The target is a minor tail protein from Anatolevirus: MTISAKPAIIFADIVLSVGRETRIGFRLFDRERTPIDVSGARASITVTDRHKALLLTAEGVAQDNTVMFFLESPQTVPDVGEYVATIDQNPFNQPRVAQGLVRFDRTATR

The starting binder is a 113-residue nanobody: QVQLQESGGGLVQAGGSLRLSCAASGNIRAIRTMGWYRQAPGKEREFVAAISGGGSTYYADSVKGRFTISRDNAKNTVYLQMNSLKPEDTAVYYCASLTRGYWGQGTQVTVSS

Backbone model:
Amino acid sequence: MTISAKPAIIFADIVLSVGRETRIGFRLFDRERTPIDVSGARASITVTDRHKALLLTAEGVAQDNTVMFFLESPQTVPDVGEYVATIDQNPFNQPRVAQGLVRFDRTATR
Amino acid sequence: QVQLQESGGGLVQAGGSLRLSCAASGNIRAIRTMGWYRQAPGKEREFVAAISGGGSTYYADSVKGRFTISRDNAKNTVYLQMNSLKPEDTAVYYCASLTRGYWGQGTQVTVSS
């Protein structure tokens, strides 16, 4: 699948729950605010601590102009992490579509 | 450490049906949202369907109305019922855990005209 236009990067913080699955979606547009069809693209997300140690990686669902991830925080996590979400057009072109901080919500396990 | 094993693939005539199964073993509490992807020769892997832990379902437009994803939590198994099959559905079908990024080995589905 070839993406016809480069997505504008979304800068947004997310919250992941310890012990529960969180659905996180990003709607993608180019710099001219035109929706980008990412159907069939491989979407992935990487969550790290502030020292870049890996906490979680997963693939998502790319359909129409949306990428969705269904994530559960690991049990042992810092208070705050970082994430990067990408789409994969080929092995050498994986543009970022979203990035930001991750807060881990431990109270959701009640 | 989740293992995913697909089964149910095969050869079927256009208009026919197949039911794929994906059995999960290992740390299955880490696999809440499960899905199916497919890859035809020379093409990128594409999304087919997903089902969340709560039972919400998602489908690619190309299969909506023809394919149904379901799960049996007692058996730790996710199913893909494929009806009204077309030659363009021919692909290797992969089961995946979307929550933690685990993948099965794939099962071949071939739809002849």

The site is a patch of target strands carrying hydrophobic V61 and F70, with acidic E21 and E72 in nearby loops. The nanobody meets it with all three CDR loops and some framework. Numbering runs sequentially along each chain, not by an antibody scheme, and every mutation is in the binder. All structures and binding changes here are computed, not measured. Each mutant is built on and compared with the baseline, the best design so far.

## Mutant 1: positions 29, 32 and 98

Is R29->S/R32->P/L98->M predicted to strengthen, weaken or preserve binding?

Result: It strengthens binding, by this estimate, and becomes the baseline. In CDR1, R32 gives up a salt bridge to target E72 and a hydrogen bond to target G19's backbone, and the proline only grazes target E21. Position 29 has no steady contact either way. In CDR3, residue 98 moves from target F70 to G60. Binder T99 trades its hydrogen bond to target E21 for packing, and gains packing and a backbone hydrogen bond with target F70. Better seating of CDR3 may explain the gain, but no single mutation can be credited.

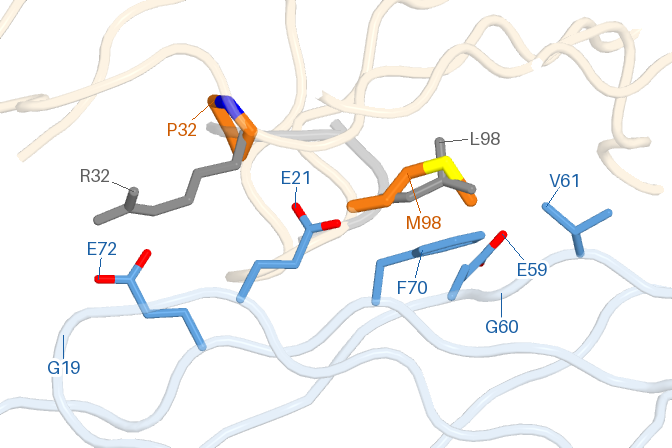
L98->M and R32->P near target E21, G60, F70 and E72, with old side chains gray, new ones orange and target residues blue. Here and below, any dashes link polar atoms that lie close in one sampled model; a bond that most other predictions lack is treated as absent in the text.

## Mutant 2: positions 33, 99 and 100

Is T33->Q/T99->R/R100->H expected to bind worse than the baseline?

Result: Yes, it is predicted to be far worse. In the baseline, binder T33 hydrogen-bonds to target E21 and packs against F70. Binder T99 pairs its backbone with target F70 and E72, while binder R100 rests against that glutamate. The mutant cannot be placed reliably, but longer side chains may not fit where the threonines sit.

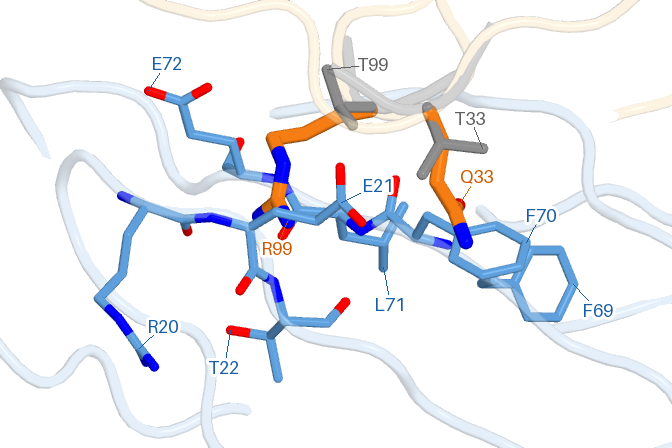
T99->R and T33->Q laid onto the baseline pose, near target E21, F70 and E72.

## Mutant 3: positions 58 and 59

Up, down or flat: where does Y58->H/Y59->D send predicted binding?

Result: Down, sharply. In CDR2, Y58 covers target V61, M68 and F70, and binder Y59 makes a backbone hydrogen bond to target Q63. The new contacts are uncertain, though a smaller, more polar histidine plausibly covers that greasy patch less well.

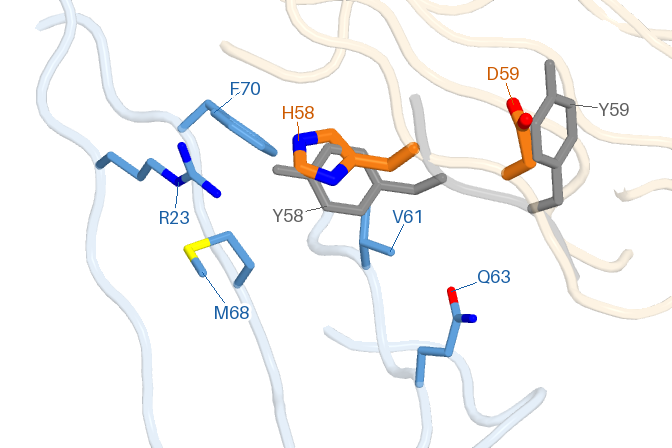
Y58->H and Y59->D beside target V61, Q63, M68 and F70.

## Mutant 4: positions 33 and 101

What does T33->V/G101->R do to the modelled interaction?

Result: It loosens the modelled interaction greatly, leaving no dependable pose. Valine has threonine's shape but lacks its hydroxyl, so it cannot offer a side-chain hydrogen bond to target E21. Arginine also adds bulk where binder G101 brushes target T57 and A58. Either could be responsible.

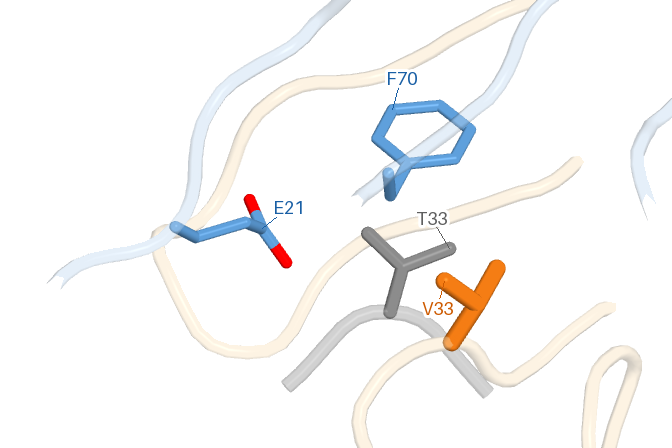
T33->V beside target E21 and F70.

## Mutant 5: positions 33, 50 and 100

Should we expect T33->I/A50->K/R100->Q to strengthen, weaken or preserve binding?

Result: It weakens binding severely, by this estimate. Isoleucine removes the hydroxyl near target E21, lysine brings charge where alanine skimmed target V61, and glutamine removes a positive charge beside target E72. Without a trustworthy structure, all three remain suspects.

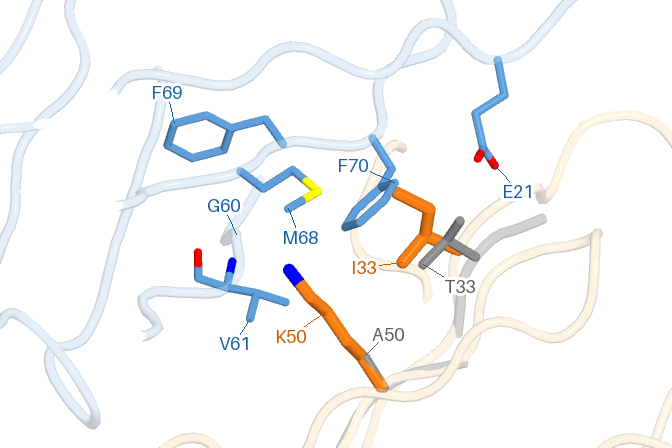
T33->I and A50->K laid onto the baseline pose, near target E21, V61 and F70.

## Mutant 6: positions 58, 99 and 101

Does Y58->R/T99->R/G101->L bind worse than the baseline in the model?

Result: Yes, computed binding is much worse, with no clear docking position. Both arginines replace residues that lie against target F70, and leucine enlarges the glycine near target T57 and A58. Charge and crowding on a hydrophobic surface are plausible causes.

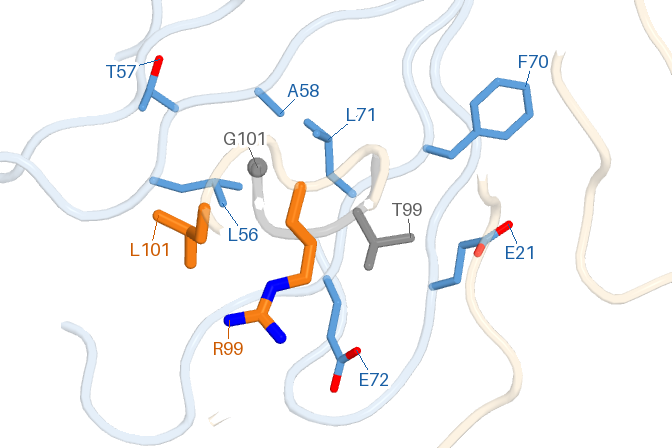
T99->R and G101->L laid onto the baseline pose, near target T57, A58, F70 and E72.

## Mutant 7: position 58

Does predicted binding go up, down or stay flat with Y58->W?

Result: Up, and this becomes the baseline. Tryptophan keeps the contacts with target V61 and F70 and exchanges target M68 for R23. Binder M98 now reaches target F70 as well. The broader ring probably suits this patch because it can cover hydrophobic side chains while lying against an arginine.

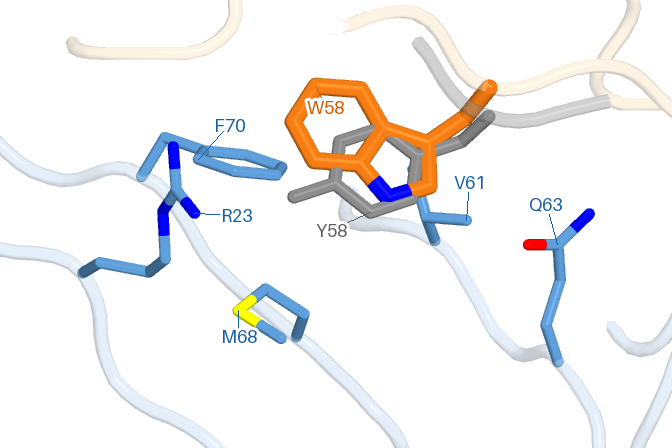
Y58->W among target R23, V61, M68 and F70.

## Mutant 8: position 98

How does M98->G affect the interaction?

Result: It is predicted to loosen a great deal, and the binder's placement becomes uncertain. Methionine lies across target G60 and F70. Glycine has no side chain to fill that space and may also make CDR3 floppier.

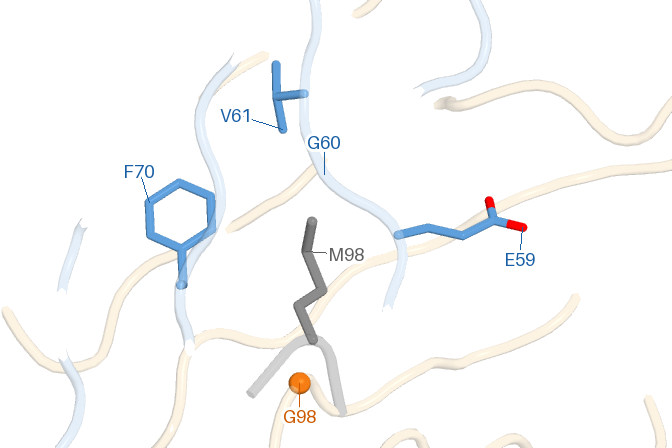
M98->G laid onto the baseline pose, near target G60 and F70.

## Mutant 9: position 99

What is the best estimate for T99->I: stronger, weaker or unchanged binding?

Result: Much weaker, by this estimate, with no convincing pose. Binder T99 sits against target E21 and F70 and pairs its backbone with target F70 and E72. Isoleucine has the same backbone groups, so its extra bulk or missing hydroxyl presumably upsets that close fit.

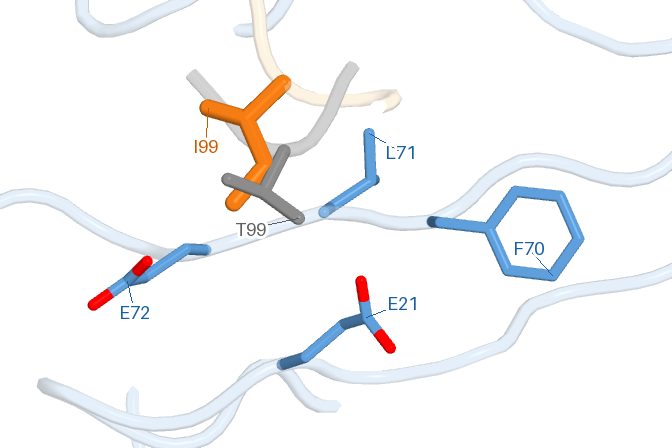
T99->I beside target E21, F70, L71 and E72.

## Mutant 10: position 98

Is M98->W predicted to bind worse than the baseline?

Result: Yes, far worse, and its contacts cannot be assigned. A rigid tryptophan may be too large for the space that flexible methionine occupies over target G60 and F70. Together with the glycine result, this suggests a need for a particular size and shape.

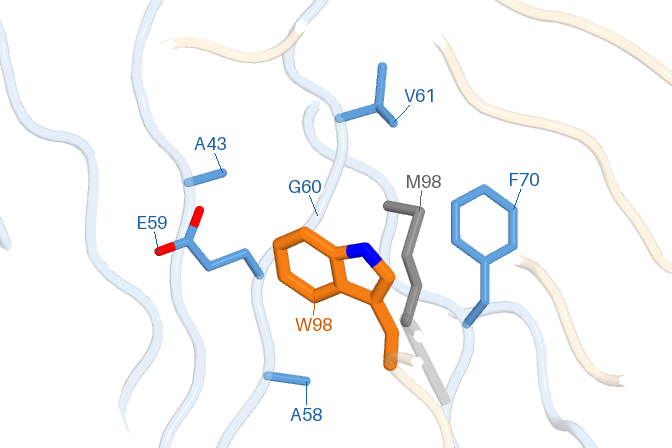
M98->W laid onto the baseline pose, near target E59, G60 and F70.

## Mutant 11: positions 29, 32 and 100

Up, down or flat: how does computed binding respond to S29->N/P32->V/R100->K?

Result: Down, by a lot. In this baseline, binder S29 hydrogen-bonds to target E72, which binder R100 also contacts. Asparagine and lysine keep similar chemistry but change the geometry, while valine removes proline's backbone constraint near target E21. The modelled complex is too uncertain to show which matters.

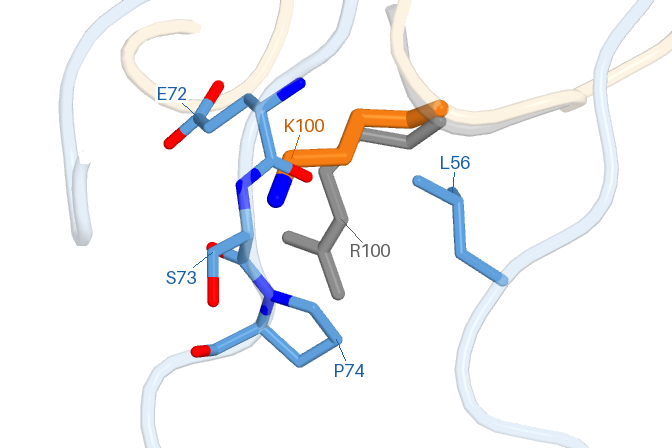
R100->K laid onto the baseline pose, near target L56, E72 and P74.

## Mutant 12: positions 33, 52 and 99

What happens to the interaction with T33->P/S52->G/T99->N?

Result: It loosens drastically in the prediction, and the binder docks differently. P33 still meets target F70 but loses threonine's hydrogen bonds to target E21, as expected without a hydroxyl or backbone NH. Binder N99 loses the backbone pairing and only skims target R42 and E59. Residue 52 shifts its faint contact from target R23 to E21 and F70. The lost hydrogen bonds may have held the original orientation.

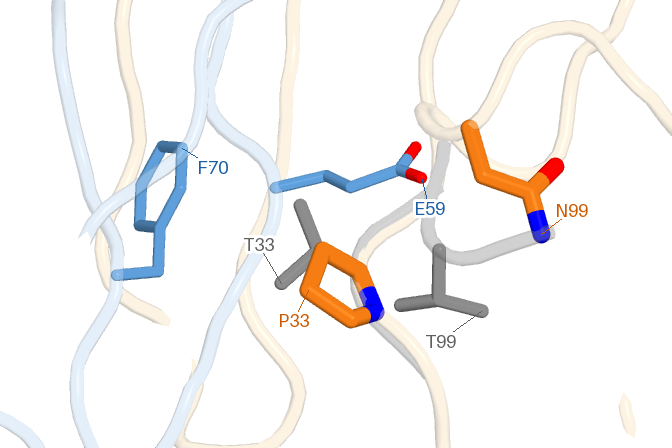
T99->N and T33->P near target E59 and F70, with the old binder laid onto the new pose.

## Mutant 13: positions 29 and 98

Does S29->R/M98->L, which restores two starting residues, strengthen, weaken or preserve predicted binding?

Result: It weakens binding heavily, by this estimate, and no reliable arrangement emerges. It replaces the serine bonded to target E72 and puts a branched side chain where methionine spans target G60 and F70. At least one of binder S29 and M98 evidently matters in this baseline.

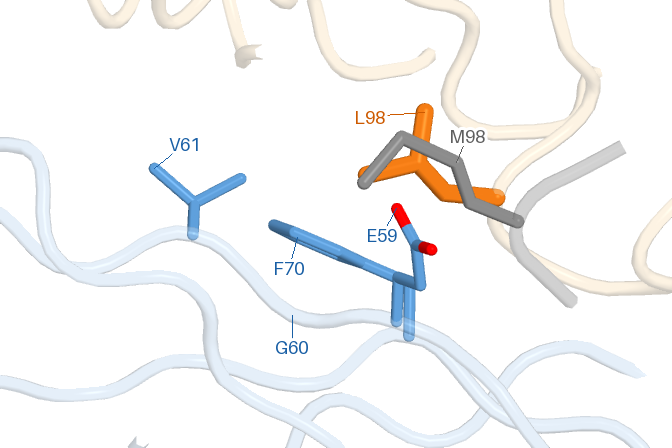
M98->L beside target G60, V61 and F70.

## Mutant 14: positions 29, 59 and 98

Is S29->N/Y59->V/M98->F a poorer binder than the baseline in the model?

Result: Yes, it is predicted to be far poorer, with its position unresolved. Phenylalanine may fit badly over target G60 and F70. The other mutations could also disturb the hydrogen bonds from binder S29 to target E72 and from binder Y59 to target Q63.

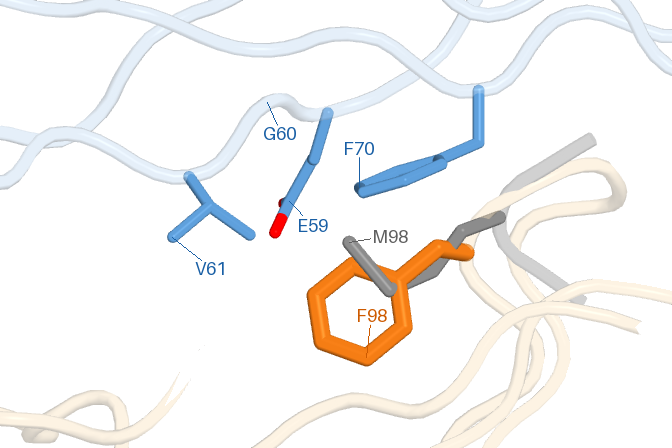
M98->F beside target G60, V61 and F70.

## Mutant 15: positions 33, 58 and 100

Is predicted binding up, down or flat for T33->I/W58->F/R100->F?

Result: Down, steeply. The mutant drops the hydroxyl near target E21, shrinks the ring over target R23, V61 and F70, and loses the charge beside target E72. No credible pose is available to separate these effects.

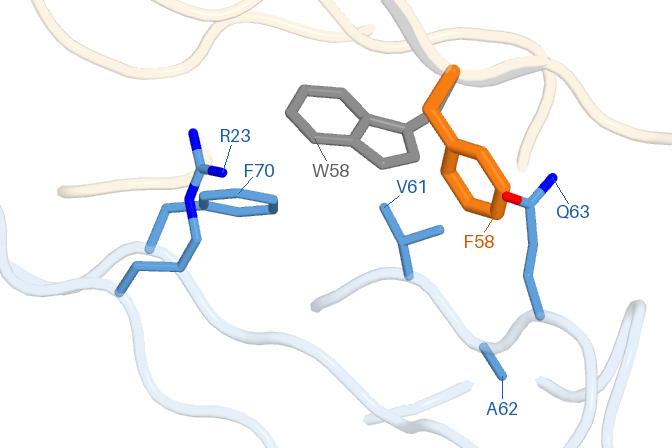
W58->F laid onto the baseline pose, near target R23, V61 and F70.

## Mutant 16: positions 33, 58 and 99

What does T33->N/W58->F/T99->N do to the interaction?

Result: The computed interaction is far looser, and its geometry is unclear. Asparagine is polar like threonine but lacks its methyl group, which may matter against target F70. The smaller ring at binder position 58 could contribute too.

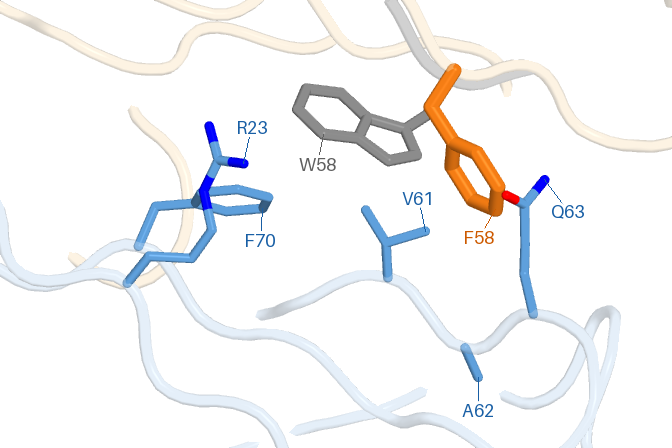
W58->F overlaid on the baseline pose, beside target R23, V61, Q63 and F70.

## Mutant 17: positions 31 and 56

Is I31->M/S56->E expected to strengthen, weaken or preserve binding?

Result: It strengthens binding, by this estimate, and becomes the baseline. In CDR2, S56 has no steady contact, whereas glutamate forms a salt bridge with target R23. Binder residue 31 only grazes target E21 before and after. The new charge pair is the likelier explanation, though neither mutation is tested alone.

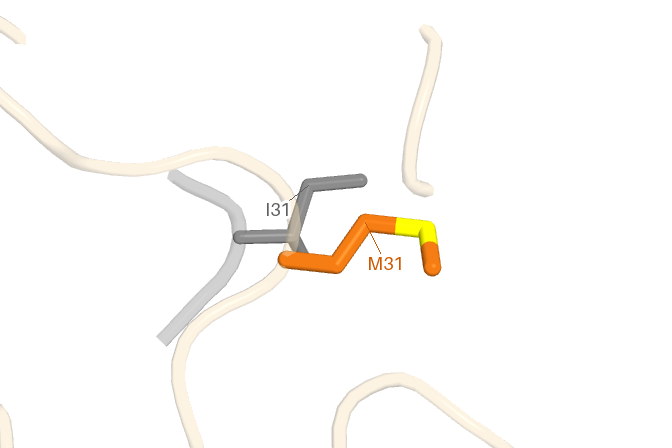
I31->M, with no target residue close enough to be drawn.

## What this target wants

The best design is mutant 17, carrying R29->S/I31->M/R32->P/S56->E/Y58->W/L98->M: QVQLQESGGGLVQAGGSLRLSCAASGNISAMPTMGWYRQAPGKEREFVAAISGGGETWYADSVKGRFTISRDNAKNTVYLQMNSLKPEDTAVYYCASMTRGYWGQGTQVTVSS

It is predicted to bind far better than the start, with moderate confidence in the modelled interface.

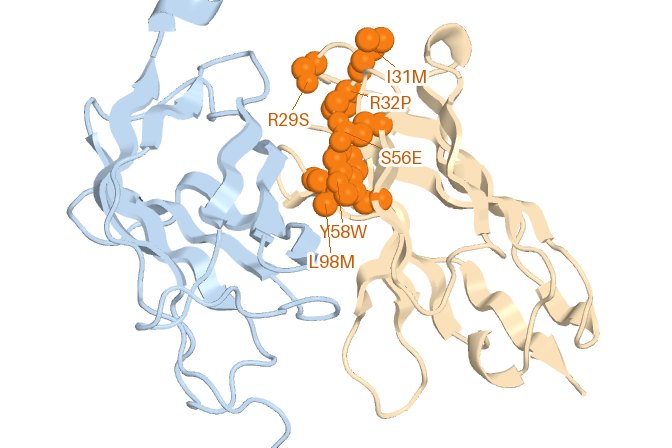
The final complex, with the target pale blue, the binder pale orange and side chains that differ from the start as orange spheres.

The predictions favor closely fitted hydrophobic cover for target G60, V61 and F70. That means a broad tryptophan at binder position 58 and a flexible methionine at 98, where glycine and tryptophan each fare badly. Binder framework residues support this, with F47 against target V61, and Y37 and W103 against target E59.

Around that center, they favor compact threonines at binder positions 33 and 99, the first hydrogen-bonding to target E21 and the second pairing its backbone with target F70 and E72. Binder S29 and R100 meet target E72, binder Y59 bonds through its backbone to target Q63, and acidic binder E56 complements target R23. Only positions 58, 98 and 99 are tested singly, so the other preferences are less certain.

On these predictions, avoid replacing either threonine, emptying or overfilling position 98, or crowding the hydrophobic center with long, charged side chains.